# Designing a minibinder for a cyclic nucleotide-binding domain-containing protein

The target is a cyclic nucleotide-binding domain-containing protein from Bacteroidota.

Target sequence: MSAFDVFSSLSLFRQVTHEDLLSLIPRITLDFCTYAPGERIMDEESEPLGLVYLLEGRVLGRHGDSRLYFGPGDLLTFAGLYGRDKRAYIGLEAIEKTRVLVVDAKSLLFLMQQHSAIMATYLGWLSDAADPVRCLHTLSERQHHVDDRP

Starting minibinder: MARRRARVHVDVPIRLAVRGRIYDFVIRLNTPSPEALEDDLRFALNVILSHLGDDSEEAEERIREIAREVLR

All structures and effects on binding described here are computed predictions, not measurements.

## The helix and strand around target Phe32

Problem: In trial 1, binder Phe43 rests against target Leu55 and Arg99. What does changing Phe43 to Tyr do?

Solution: The variant ranks level with the starting design, which remains the reference. Tyr43 touches the same residues, so the shared aromatic ring seems to do the work, with little added by the hydroxyl.

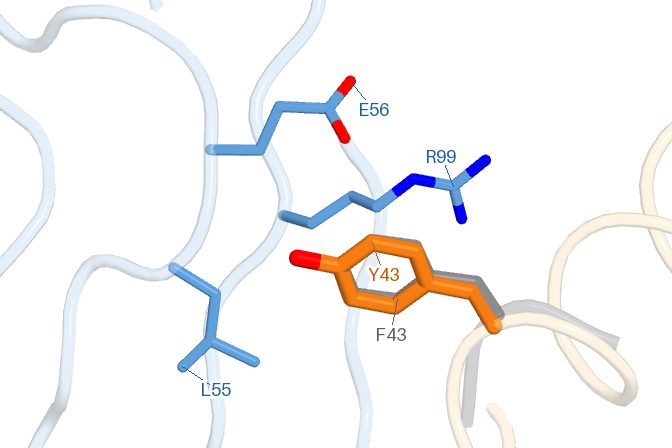
Phe43 to Tyr near target Leu55, Glu56 and Arg99, with the old side chain gray, the new one orange and target residues blue. In every panel, a dashed line is a polar contact in that particular model; the text goes by what most predictions agree on, which may be fewer bonds.

Problem: Binder Asp40 hydrogen-bonds to target Thr34 and forms a salt bridge with target Arg99. How does trial 2, Asp40 to Leu, fare?

Solution: It ranks far lower and is dropped. The variant cannot be placed reliably on the target. Leucine is close to aspartate in size but can make neither polar link, which suggests that those links anchor the binder's helix.

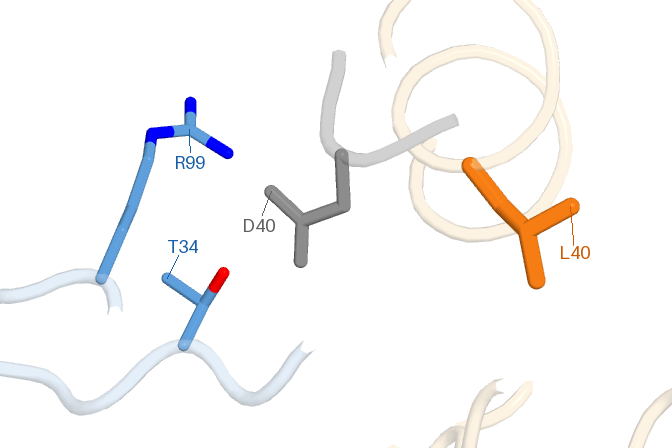
Asp40 to Leu, laid onto the earlier design's pose, with target Thr34 and Arg99.

Problem: Binder Asn30 touches target Cys33, and its backbone hydrogen-bonds to the backbone of target Phe32 and Thr34. What follows from Asn30 to Leu in trial 3?

Solution: The ranking hardly moves, and the reference stands. Leu30 keeps all these contacts, and binder Arg28 gains a salt bridge with target Asp31. Strands pair through their backbones, which probably explains why the side-chain amide is dispensable.

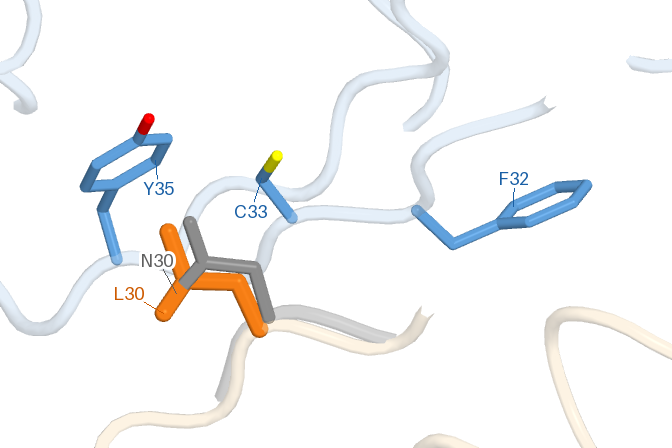
Asn30 to Leu beside target Phe32, Cys33 and Tyr35.

Problem: Next along the binder's strand, Leu29 only grazes target Phe32. What happens in trial 4, Leu29 to Tyr?

Solution: The variant scores far below the reference and is set aside. Its position on the target is uncertain, so its contacts offer no explanation. One possibility is that the larger ring disturbs the binder's own packing, just where its strand pairs with the target.

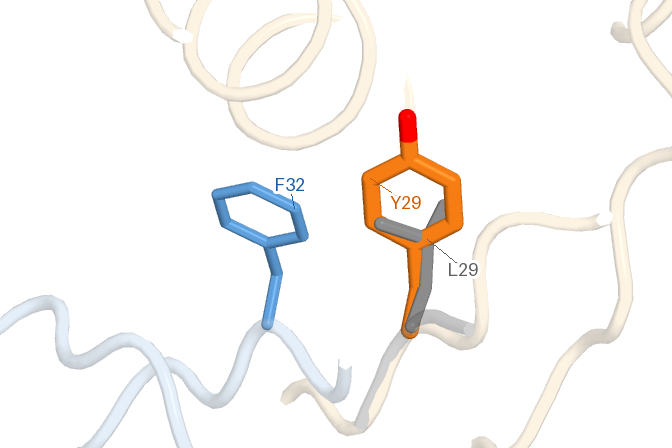
Leu29 to Tyr near target Phe32.

## The later turns of the binder's helix

Problem: Binder His51 lies against target Leu10, and its backbone hydrogen-bonds to target His18. How does His51 to Phe compare in trial 5?

Solution: Predicted affinity increases, and this variant becomes the reference. Phe51 settles among target Phe7, Phe13 and Leu21. These neighbors are all hydrophobic, so a nonpolar ring probably suits them better than histidine's polar one.

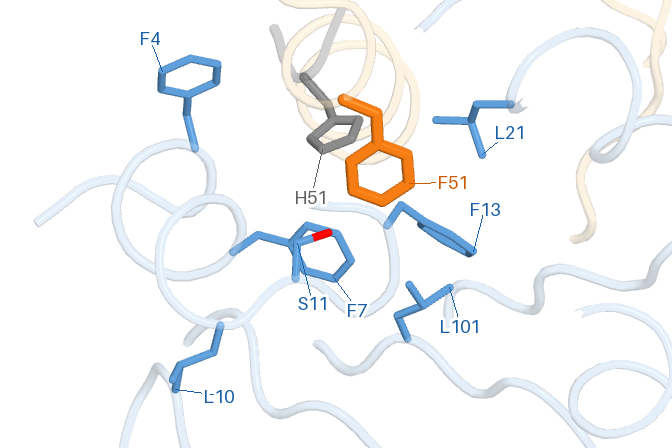
His51 to Phe with target Phe4, Phe7, Leu10, Ser11, Phe13, Leu21 and Leu101.

Problem: Binder Asn46 has no lasting contact with the target. What is the effect of Asn46 to Arg in trial 6?

Solution: The design ranks higher, so Arg46 joins Phe51 in the reference. The arginine makes no consistent contact in this model either, leaving the gain unexplained by the interface.

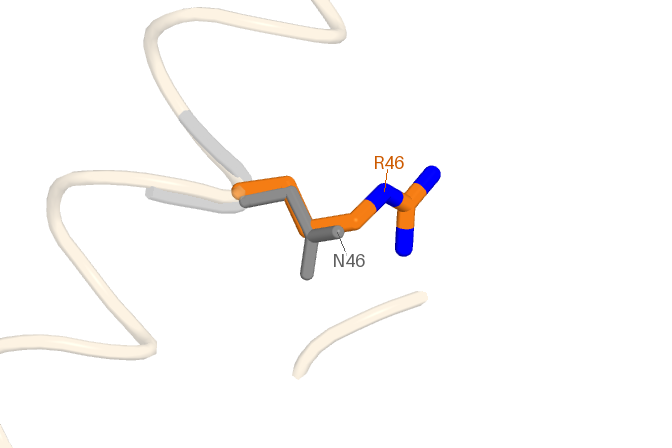
Asn46 to Arg, with no target residue close enough to be drawn.

## The strand and the edges of the interface

Problem: On the binder's strand, Phe25 covers target Ile25 and Pro26. Where does trial 7, Phe25 to Asp, rank?

Solution: It ranks about even with the reference, and Phe25 stays. Asp25 reaches only target Pro26, but binder Arg21, Tyr23 and Arg46 pick up contacts with target Leu22, Pro26 and Phe4, respectively. These may offset the loss of the ring.

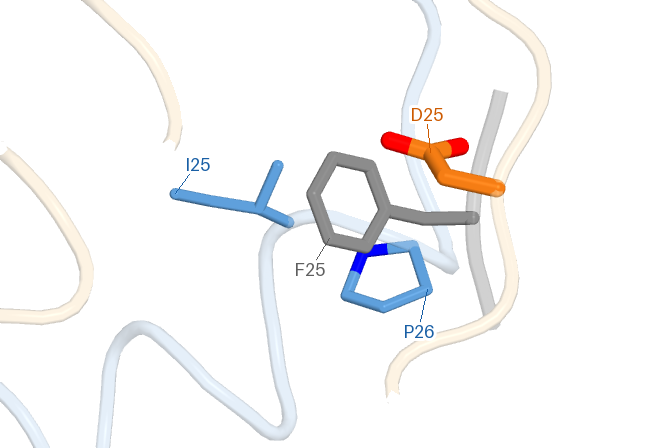
Phe25 to Asp beside target Ile25 and Pro26.

Problem: In a binder loop, Arg7 hydrogen-bonds to the backbone of target Thr34, leans on target Tyr35 and forms a salt bridge with target Glu39. What comes of Arg7 to Phe in trial 8?

Solution: Predicted affinity decreases, and the change is discarded. Phe7 of the binder still touches target Tyr35 and Glu39, and binder Arg5 now meets Glu39 too, but the hydrogen bond and salt bridge are gone. Packing alone apparently cannot replace them.

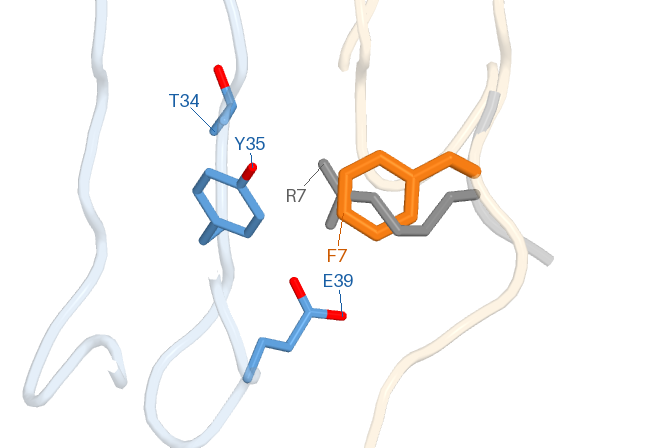
Arg7 to Phe with target Thr34, Tyr35 and Glu39.

Problem: Binder Asp39, on the helix, just brushes target Arg99. How does trial 9, Asp39 to Gly, turn out?

Solution: The two designs rank alike, so the reference is kept. Gly39 has the same faint contact. Unlike its neighbor Asp40, this aspartate seems to contribute little.

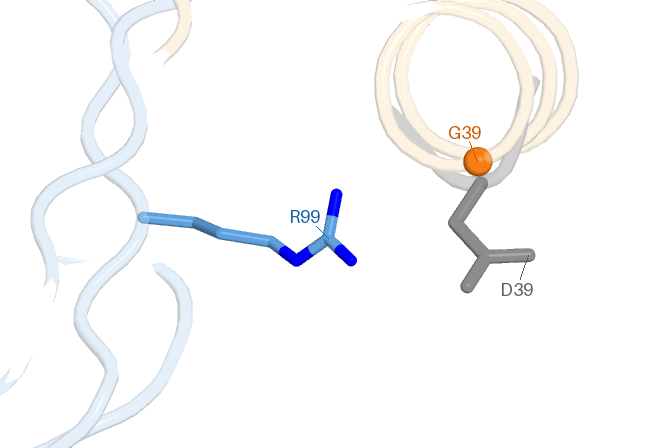
Asp39 to Gly near target Arg99.

Problem: Binder Val26 sits in the strand without a steady hold on the target. What does Val26 to Gln bring in trial 10?

Solution: The variant is superior by the score and takes over as the reference, carrying Gln26, Arg46 and Phe51. Gln26 touches target Thr29 and forms a backbone hydrogen bond with target Leu30. Binder Arg46 now meets target Phe4, and Phe51 trades target Phe13 for Leu22 and Ile25, while binder Val18 leaves Leu22. The longer strand pairing is a likely source of the gain, though the shift in packing may share in it.

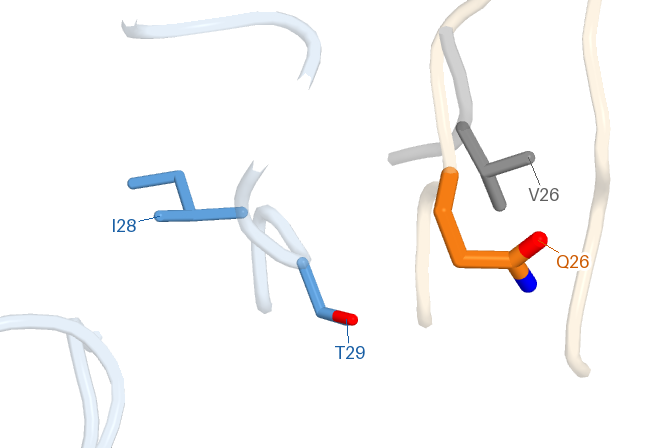
Val26 to Gln beside target Ile28 and Thr29.

Problem: Binder Pro32, in the loop after the strand, rests on target Thr34. How does Pro32 to Gly do in trial 11?

Solution: It scores on a par with the reference and is not adopted. Gly32 only skims target Thr34 and Glu39. Meanwhile, binder Ala2 reaches target Arg40 and Glu93, and binder Arg3 makes a backbone hydrogen bond with target Gly38, perhaps compensating for the lost proline contact.

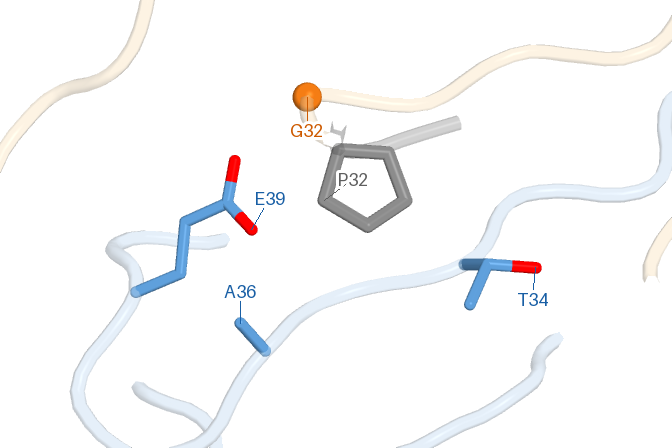
Pro32 to Gly with target Thr34, Ala36 and Glu39.

## Side chains along the helix and strand

Problem: In the reference, binder Arg46 lies against target Phe4. What happens when trial 12 changes Arg46 to Gly?

Solution: The ranking is essentially unchanged, and Arg46 is retained. Gly46 has no stable target contact, while binder Asp39 gains salt bridges with target Lys97 and Arg99. Either the Phe4 contact is worth little or these bridges make up for it.

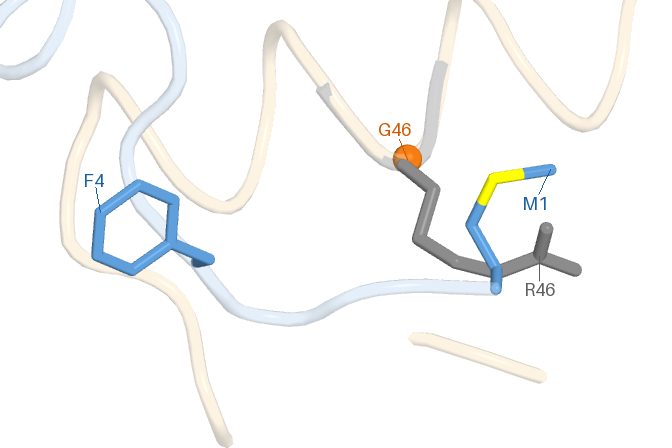
Arg46 to Gly near target Met1 and Phe4.

Problem: Binder Asn30 still pairs with the backbone of target Phe32 and Thr34 and touches target Cys33. How does trial 13, Asn30 to Trp, compare?

Solution: It ranks neither clearly better nor worse, leaving the reference in place. Trp30 preserves those contacts and adds packing and a hydrogen bond with target Asp31. Salt bridges also appear from binder Arg28 to target Asp104, and from binder Asp39 to target Lys97 and Arg99. Since Asn, Leu and Trp perform similarly, the backbone is probably what counts here.

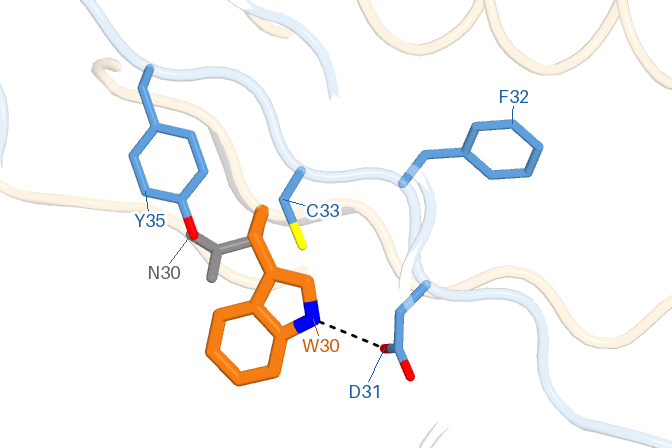
Asn30 to Trp with target Asp31, Phe32, Cys33 and Tyr35.

Problem: Binder Leu52 makes only glancing contact with target Leu22. What results from Leu52 to Trp in trial 14?

Solution: The variant is inferior by the score, and Leu52 stays. Trp52 presses on target Leu22, but binder Phe51 loses its own contact there, and Gln26 loses its backbone bond to target Leu30. The bulky ring may nudge the binder out of position.

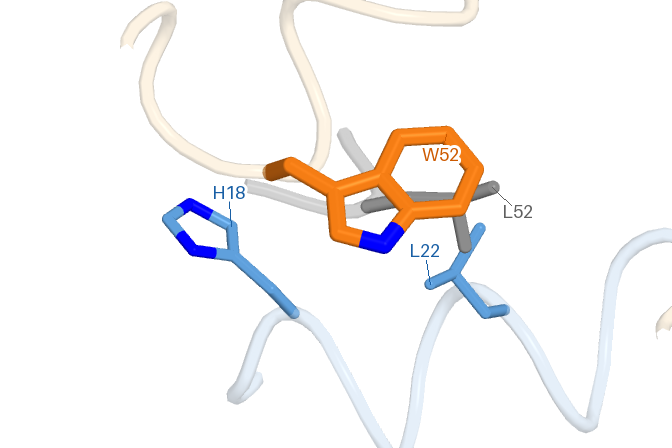
Leu52 to Trp with target His18 and Leu22, the old binder laid onto the new pose.

Problem: Binder Ala44 sits against target Phe32. How does Ala44 to Arg fare in trial 15?

Solution: It ranks far worse and is not kept. Arg44 still touches target Phe32, and binder Asp39 gains salt bridges with target Lys97 and Arg99. However, binder Phe25, Gln26 and Ile27 lose their links to target Ile25, Leu30 and Phe32, respectively. A long, charged side chain in this tight hydrophobic spot probably pries part of the strand away.

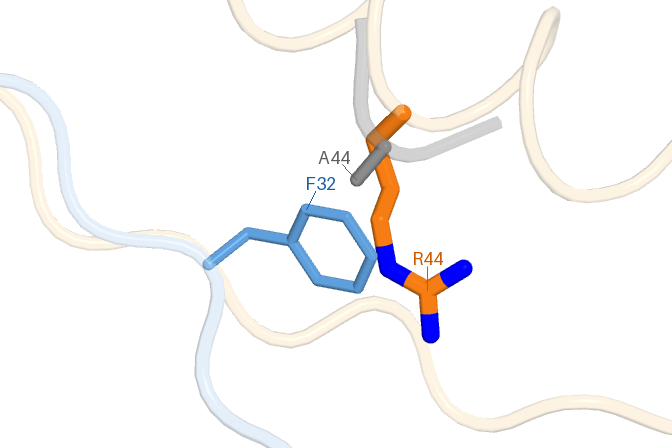
Ala44 to Arg against target Phe32.

Problem: Trial 16 returns to binder Arg46, which touches target Phe4. What does Arg46 to Ile do?

Solution: The design scores below the reference, so the arginine remains. Ile46 contacts target Ala3 instead. Binder Phe51 shifts toward target Leu10 and Phe13, giving up Leu21, Leu22 and its backbone bond to His18, while binder Val18 regains target Leu22. Because glycine is tolerated here, losing the Phe4 contact is unlikely to be the whole cause; the branched isoleucine may alter how the helix sits.

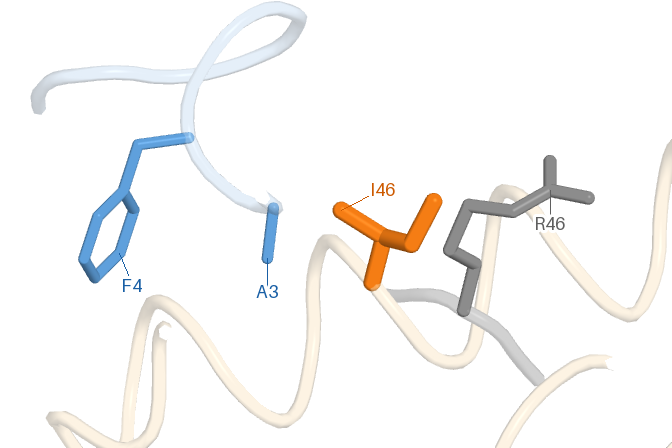
Arg46 to Ile near target Ala3 and Phe4.

## The complex and what the target wants

The best design comes from trial 10 and combines His51 to Phe, Asn46 to Arg and Val26 to Gln. It ranks far higher than the starting design, and its interface is predicted with confidence.

Final minibinder: MARRRARVHVDVPIRLAVRGRIYDFQIRLNTPSPEALEDDLRFALRVILSFLGDDSEEAEERIREIAREVLR

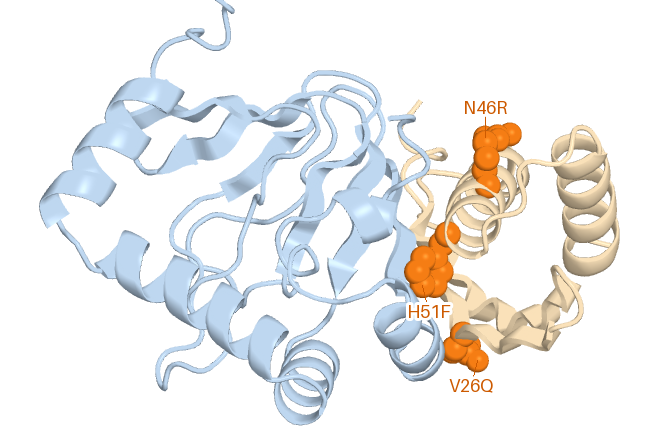
The whole final complex, with the target pale blue, the binder pale orange and side chains that differ from the start as orange spheres.

The predictions favor a binder strand that pairs, through positions 26, 28 and 30, with the backbone of target Leu30, Phe32 and Thr34. Gln is preferred to Val at binder position 26, while position 30 accepts varied side chains. They also favor charged anchors on either side of target Thr34: binder Asp40, which reaches target Arg99, and binder Arg7, which reaches target Glu39.

On the binder's helix, the models favor Phe at 51, against target Phe7, Leu21, Leu22 and Ile25, and a small residue at 44, against target Phe32. Either Phe or Tyr serves at 43. At 46, Arg ranks above Asn and Ile but no better than Gly. Binder positions 25, 32 and 39 each tolerate the one substitution tried.

The changes to avoid, by these predictions, are hydrophobic replacements for binder Asp40 or Arg7 and larger side chains at binder positions 29, 44 and 52, where even a light contact with the target need not mean there is room to fill.